How does a binder hold on to a surface made largely of loops and lined with aspartates? Such a site offers charges and exposed backbone, but water competes for both. Here it belongs to a restriction endonuclease from Natronobacterium gregoryi. Every structure and outcome below is a model's prediction, and none is an experimental finding.

Target sequence: MDDSIQSGEDFERWCSGVKPTALEEIVATIYREQGWSAHTTPPTNDGGVDVIFASDDSSSDIDALVQVKRYTGIYTTVDADALYKLQEAAKTHDPNRLIVVSTGQFGNPIETEAADTDDYVVELVRCRDLYDQITLEVVSLLTETYSSFPHRKNWWERSDYPNQ

Starting minibinder: HDYFAGYTKEEQILARLKKRRKNLLGRVEIAVAYVAENPKSSQEVKERAQKLYDELKNKPVETKEELLAFIVEKHDELRELRMAIKEEEQ

Predicted complex (target, then binder):
Amino acid sequence: MDDSIQSGEDFERWCSGVKPTALEEIVATIYREQGWSAHTTPPTNDGGVDVIFASDDSSSDIDALVQVKRYTGIYTTVDADALYKLQEAAKTHDPNRLIVVSTGQFGNPIETEAADTDDYVVELVRCRDLYDQITLEVVSLLTETYSSFPHRKNWWERSDYPNQ
Amino acid sequence: HDYFAGYTKEEQILARLKKRRKNLLGRVEIAVAYVAENPKSSQEVKERAQKLYDELKNKPVETKEELLAFIVEKHDELRELRMAIKEEEQ
């Protein structure tokens, strides 16, 4: 058990240190705990969809398309391009929901694009928001399963890097 | 909205949403049949499945905004129902 995780912000910082593919698996696991048929996509599939919610285990229908954005800094602002890629994939799959899950924060460009989307429900979800939806047992399972390496965050946020 | 060199964007959206509603109704119908035959399913779960089916089948929804919200709401209800079914099977 990782005693350092006692809040949504702690969980988000932990998530920012895992490998991007591990974060995709973490996100899928959390959504499965909520009753979704959530699955990670193959690494060489389309580059804009990391997790899908299948309509059921035997159906080709897709209920949601999820992109997972792992940043090493939790203050990084998520690019609107993340949502554009989901909207493009949605033309093929016609889901109900487009979900962007991120260790970073959502800024006005992506929030505006989400508000302007009227044929899908768009959810912009921080990893700290997911923490409020899981038990300490699930947090323990995740922290026992995945390694987090937090010391690389903030290098690009300092004014003296790399243009000192 | 009246020009059909194909459909307008809004008409295309509405048509897709109506198809999604129909597909969701079929999935709920399967859940209703499943709980009806499941000896572990409580009366509460059986009634909830039927209510979800009846609402999804019958509620009039006229605009794309209302229809999208309705579909997502009913999809969330189906997810919660499936969790309750799974929980009772344990």
């Amino acid at each position: 058990m990782d005693d350092s995780i006692q809040s949504g912000e702690d969980f988000e910082r932990w998530c920012s240190g895992v490998k991007p593919t591990a974060l995709e698996e973490i996100v899928a696991t959390i959504y499965r705990e909520q009753g979704w048929s959530a699955h990670t996509t193959p690494p060489t599939n389309d580059g804009g969809v990391d997790v899908i919610f299948a309509s059921d285990d035997s159906s080709s229908d897709i209920d949601a398309l999820v992109q997972v954005k792992r940043y090493t800094g939790i203050y990084t602002t998520v690019d609107a391009d993340a949502l554009y890629k989901l909207q493009e994939a949605a033309k093929t799959h016609d889901p109900n929901r487009l979900i962007v899950v991120s260790t970073g924060q959502f800024g006005n460009p992506i929030e505006t694009e989400a508000a302007d989307t009227d044929d899908y429900v768009v959810e912009l979800v921080r990893c700290r928001d997911l923490y409020d939806q899981i038990t300490l047992e699930v947090v323990s399972l995740l922290t026992e399963t995945y390694s987090s390496f937090p010391h690389r965050k903030n290098w690009w946020e300092r004014s003296d890097y790399p243009n000192q | 909205h009246d020009y059909f060199a194909g459909y307008t964007k809004e008409e295309q959206i509405l048509a897709r949403l109506k198809k999604r509603r129909k597909n969701l109704l079929g999935r709920v119908e399967i859940a209703v049949a499943y709980v009806a035959e499941n000896p572990k399913s409580s009366q509460e779960v059986k009634e909830r499945a039927q209510k979800l089916y009846d609402e999804l089948k019958n509620k009039p929804v006229e605009t794309k905004e209302e229809l999208l919200a309705f579909i997502v709401e009913k999809h969330d209800e189906l997810r919660e129902l499936r969790m309750a079914i799974k929980e009772e099977e344990q």

The binder meets the target with helix 1 (positions 13 to 27) and helix 3 (64 to 83). Swaps are always in the binder, and each variant is compared with the reference, the best design so far.

Q: What's the predicted effect on binding of V to I at position 72, H to Q at 75 and K to R at 86?

A: Strongly positive, and this becomes the reference. The larger I72 reaches beyond target V121 to N96 and R97. Q75 keeps histidine's contacts with target W36 and D63 but hydrogen-bonds to R97 instead of N96, which binder R20 picks up. R86 only grazes target G35. No single swap can claim the gain.

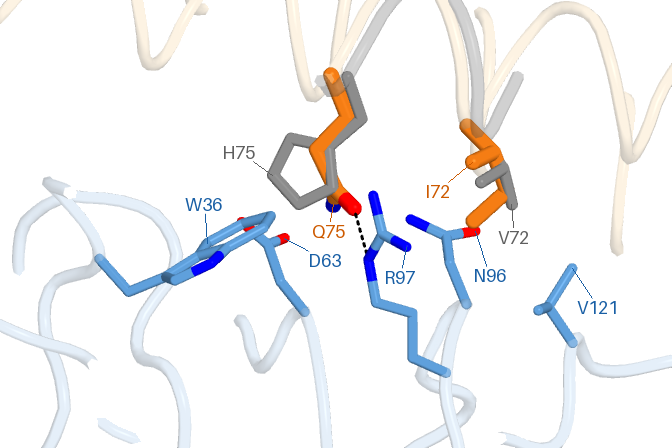
H to Q at 75 and V to I at 72 (old side chains gray, new orange), with target W36, D63, N96 and R97 in blue. Here and below, any dashes link polar atoms that lie close in one sampled model; the text goes by what most predictions agree on, which may be fewer bonds.

Q: For predicted binding, is I to L at position 72 with R to H at 82 an upgrade or a downgrade?

A: Neither; a sideways move, so the reference stays. L72 keeps isoleucine's neighbors. H82 loses arginine's bonds to target S55 and D56, perhaps offset by new salt bridges from helix 1 to target D118 and D119.

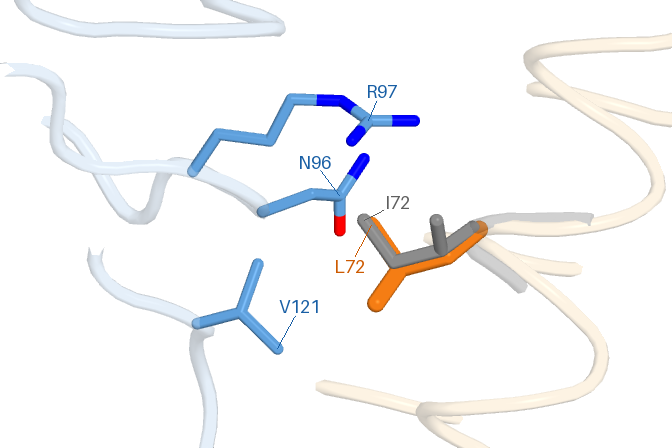
I to L at 72, beside target N96, R97 and V121.

Q: Do R to H at position 16 and L to H at 68 leave predicted binding better or worse?

A: Far worse, with no reliable placement on the target. Short, mostly neutral histidine probably cannot replace R16's salt bridges to target D94 and D119. It also makes position 68 polar where leucine rested against target D119, Y120 and V121.

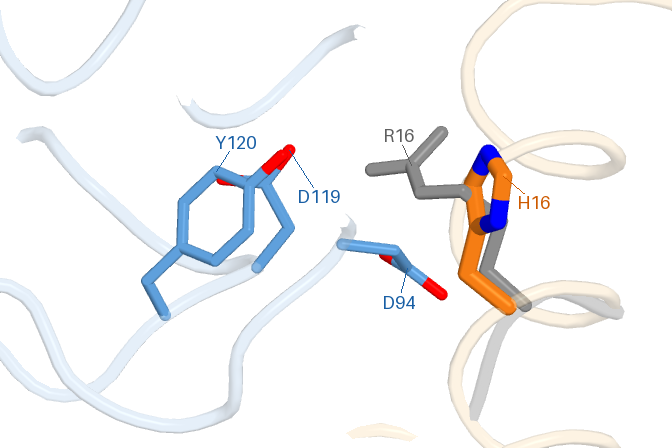
R to H at 16, overlaid on the reference pose near target D94 and D119.

Q: With I to V at position 72, M to K at 83 and R to K at 86, is the predicted binder stronger or weaker?

A: Much weaker. V72 touches only target V121, and K86 makes no lasting contact. Methionine lay against target Q34 and G35, whereas K83 just brushes Q34, possibly because its charge prefers water. Binder R16 also loses its bridge to target D94.

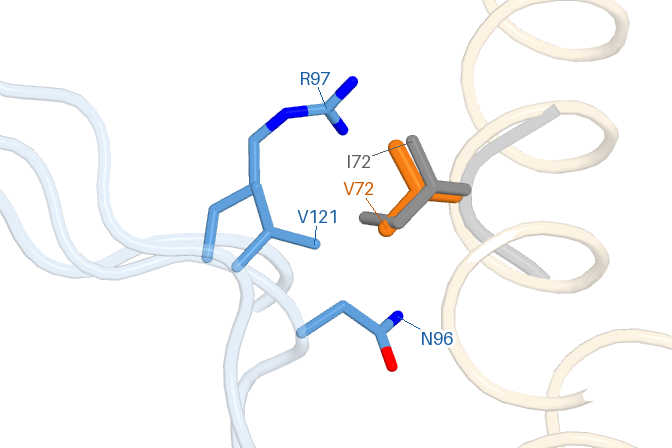
I to V at 72, beside target N96, R97 and V121.

Q: How do R to Y at position 16 and Q to D at 75 affect predicted binding?

A: Very negatively, leaving no dependable pose. Tyrosine lacks the charge for R16's salt bridges, and D75 would put an acid beside target D63, glutamine's hydrogen-bond partner.

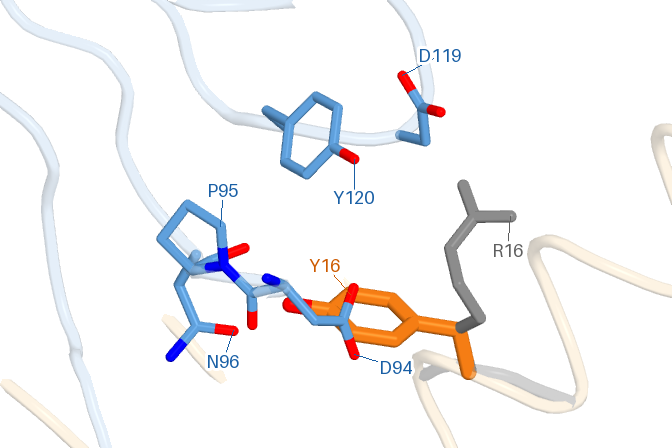
R to Y at 16, overlaid on the reference pose near target D94, D119 and Y120.

Q: Is R to Y at position 20 with R to I at 27 a predicted upgrade or downgrade?

A: A steep downgrade, with the binder's position unresolved. R20 bridged to target D94 and hydrogen-bonded to N96 and the backbone of P95 and D119, a network tyrosine is unlikely to reproduce. Isoleucine cannot make R27's polar bonds to target S55 and D63.

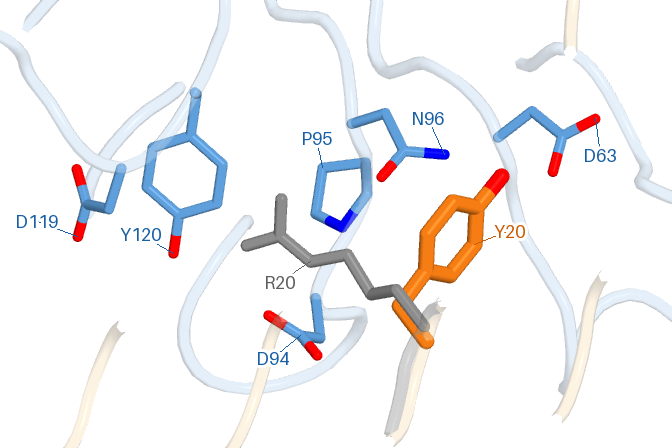
R to Y at 20, overlaid on the reference pose near target D94, P95, N96 and D119.

Q: Is binding expected to be better or worse after K to I at position 64 and I to V at 72?

A: Better, and both swaps carry forward. I64 gives up a salt bridge to target D118, and V72 retreats to target V121, while binder R16 gains a hydrogen bond to target Y120. These contacts don't readily explain the gain. Valine is evidently tolerated, which casts suspicion on the lysines at 83 and 86 that accompanied it earlier.

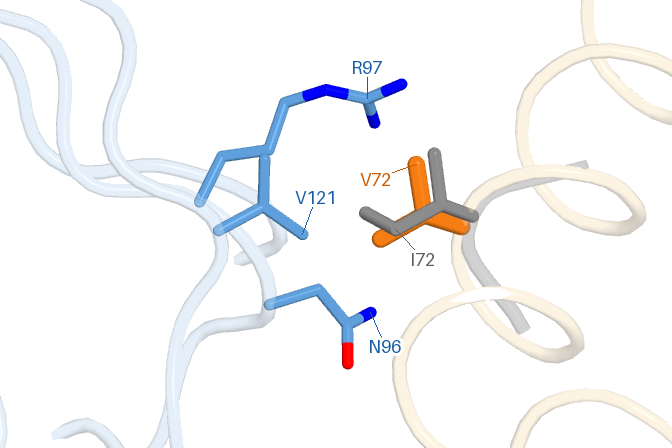
I to V at 72, with target N96, R97 and V121.

Q: Do I to A at position 13, R to H at 16 and L to F at 68 make a stronger or weaker predicted binder?

A: A far weaker one, without a convincing pose. All three original residues touched target D119. Alanine offers less surface, histidine likely forfeits the salt bridges, and phenylalanine may crowd leucine's spot.

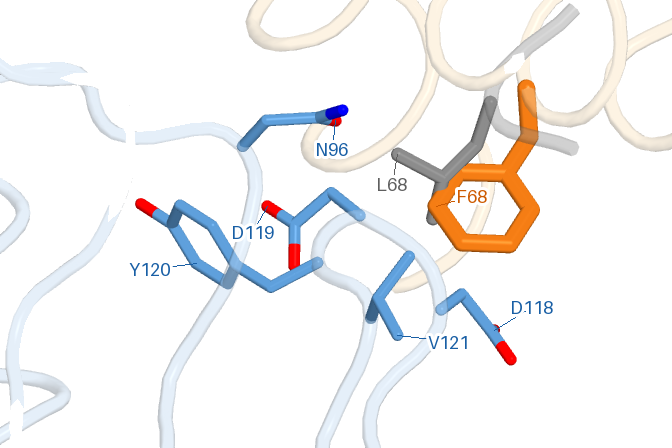
L to F at 68, near target D119, Y120 and V121.

Q: What's the computed effect on binding of L to M at position 68 and R to L at 79?

A: Sharply negative, and the docking is uncertain. R79 lay along target G35 and W36 and hydrogen-bonded to the backbone of Q34, which leucine's side chain cannot do. Flexible methionine may also fit differently at 68.

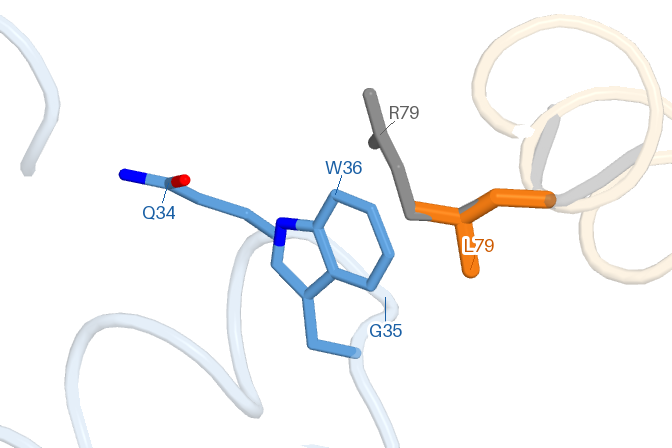
R to L at 79, overlaid on the reference pose by target Q34, G35 and W36.

Q: Upgrade or downgrade in predicted binding: R to E at position 79 with R to I at 82?

A: A large downgrade, with no trustworthy pose. Glutamate cannot donate R79's hydrogen bond, and isoleucine cannot keep R82's salt bridge to target D56. The acidic surface may repel E79, too.

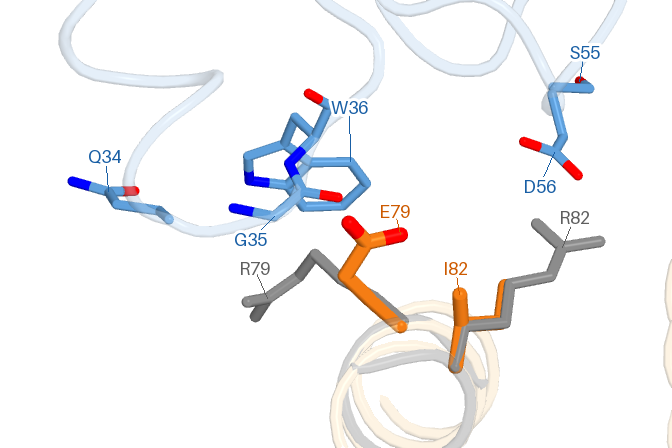
R to E at 79 and R to I at 82, overlaid on the reference pose by target Q34, W36 and D56.

Q: Does modelled binding get better or worse with R to H at position 16, L to F at 68 and R to K at 79?

A: Much worse, and the binder finds no clear seat. Lysine preserves the charge at 79, but H16 and F68 again disturb the contacts around target D119, so lysine can't be judged alone.

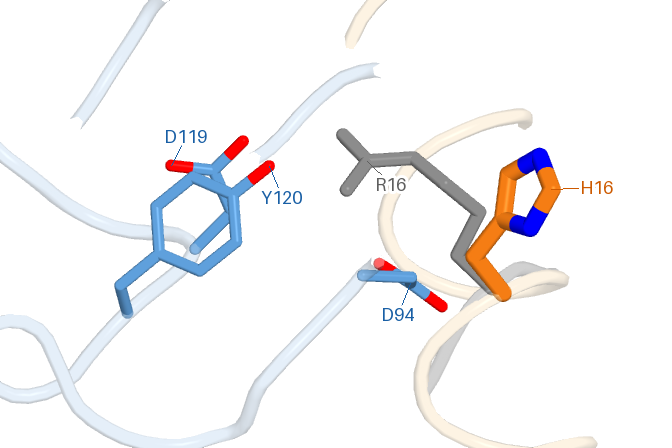
R to H at 16, overlaid on the reference pose beside target D94, D119 and Y120.

Q: Which describes I to F at position 13 with R to V at 79: a stronger predicted binder or a weaker one?

A: A much weaker one. F13 still touches target D119, and V79 still meets target G35 and W36, but the backbone bond to Q34 is gone. Binder R16 and R20 also lose their hold on target Y120. Nonpolar contact at 79 may not be enough.

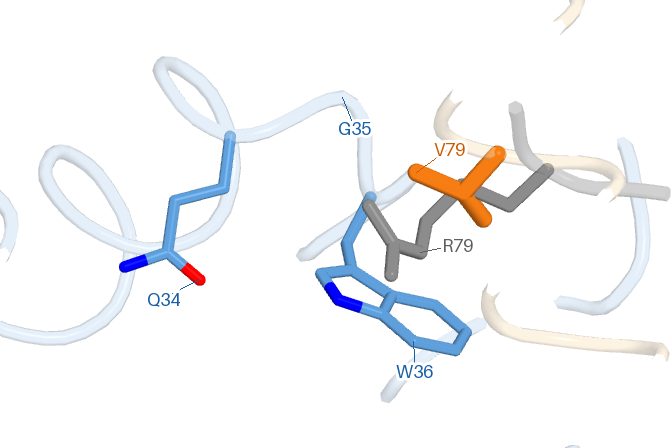
R to V at 79, with target Q34, G35 and W36.

Q: What do I to S at position 71 and D to Q at 76 do to predicted binding?

A: The effect is strongly negative, with no settled pose. Glutamine cannot form D76's salt bridge to target R97. I71 only skimmed target N96, but serine could weaken the binder's own helix.

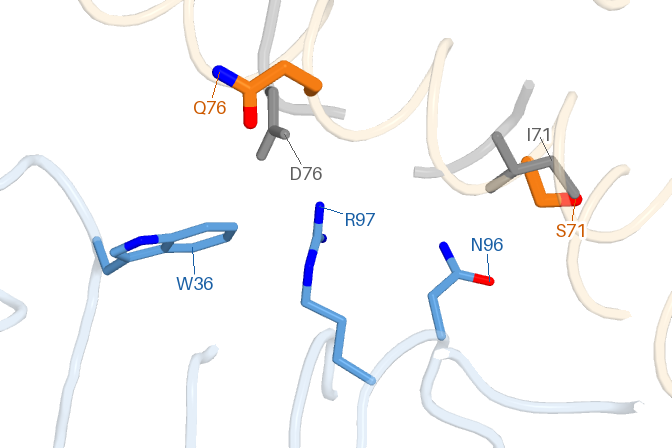
D to Q at 76 and I to S at 71, near target N96 and R97.

Q: Is R to K at position 20 with R to Y at 79 an expected upgrade or downgrade for binding?

A: A major downgrade, with the placement in doubt. Lysine keeps the charge but lacks the branched tip that let R20 bond to target D94, N96 and nearby backbone together. Tyrosine may miss R79's bond to target Q34.

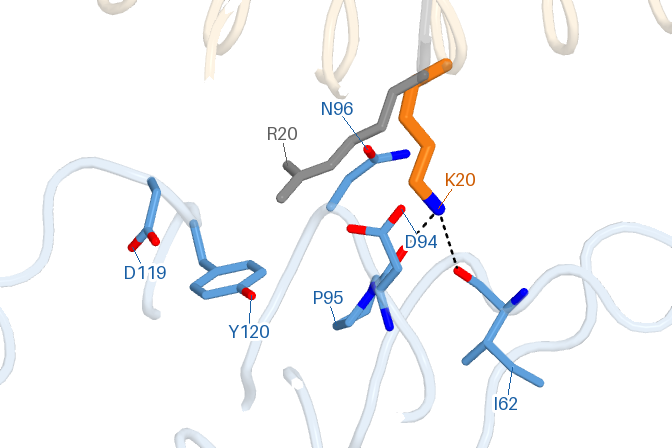
R to K at 20, near target D94, P95, N96 and D119.

Q: Do Q to R at position 75 and R to K at 86 make predicted binding better or worse?

A: Far worse, and no credible pose emerges. Glutamine both donates and accepts hydrogen bonds, suiting target D63 and R97, whereas arginine may crowd and repel R97. R86 had no lasting contact to lose, so 75 is the likelier cause.

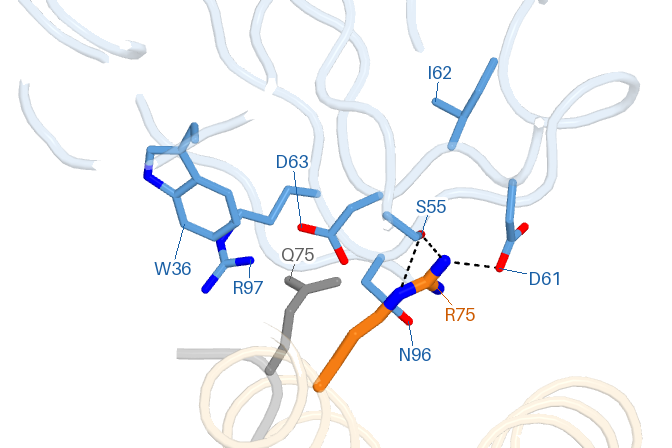
Q to R at 75, among target W36, D63 and R97.

Q: Stronger or weaker predicted binder: R to Y at position 27 with I to L at 71?

A: A stronger one, and both swaps are kept. Y27 trades arginine's salt bridge to target D63 for broad contact with target S55, D56, S59 and D61, hydrogen-bonding to the last two. L71, like isoleucine, just grazes target N96. Tyrosine's ring and hydroxyl plausibly drive the gain, though neither swap appears alone.

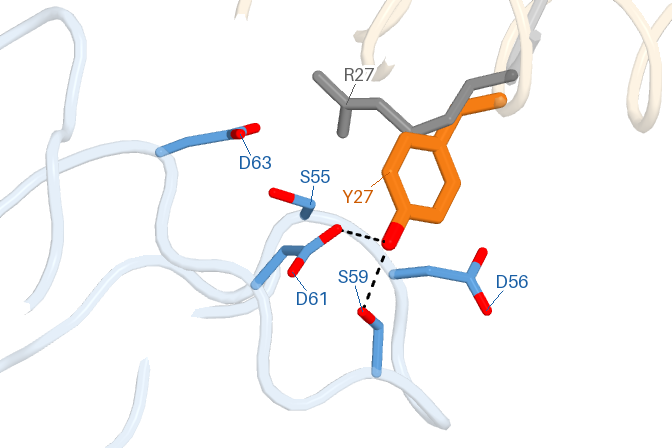
R to Y at 27, with target S55, D56, S59, D61 and D63.

That variant is the best overall, with a confidently modelled interface and predicted binding far better than at the start.

Final sequence: HDYFAGYTKEEQILARLKKRRKNLLGYVEIAVAYVAENPKSSQEVKERAQKLYDELKNKPVETIEELLAFLVEKQDELRELRMAIREEEQ

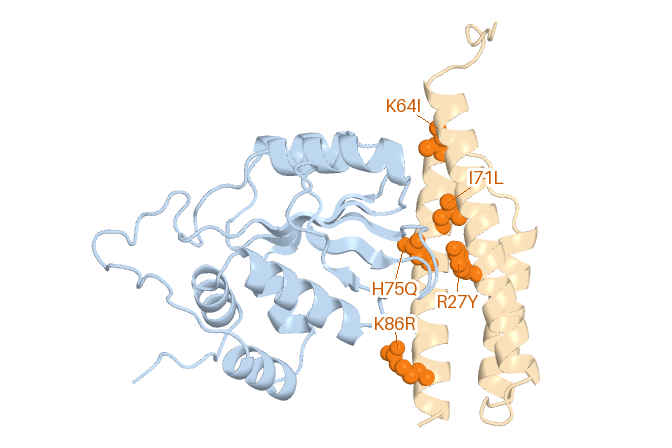
The final complex, with the target pale blue, the binder pale orange and changed side chains as orange spheres.

So what does this target want? On helix 1, the predictions favor arginines at 16 and 20 for target D94 and D119, and tyrosine at 27 for the loop from target S55 to D61. On helix 3, they favor glutamine at 75 between target D63 and R97, aspartate at 76 opposite R97, and arginine at 79 for the backbone of target Q34. Nonpolar I13, L68, V72 and M83 supply the packing, with some latitude at 72, while the salt bridges from 64 and 82 look dispensable.

The predictions disfavor replacing the arginines at 16, 20 or 79, charging 75 or 83, neutralizing 76, or changing L68. Because the swaps always come in groups, each of these preferences remains an inference.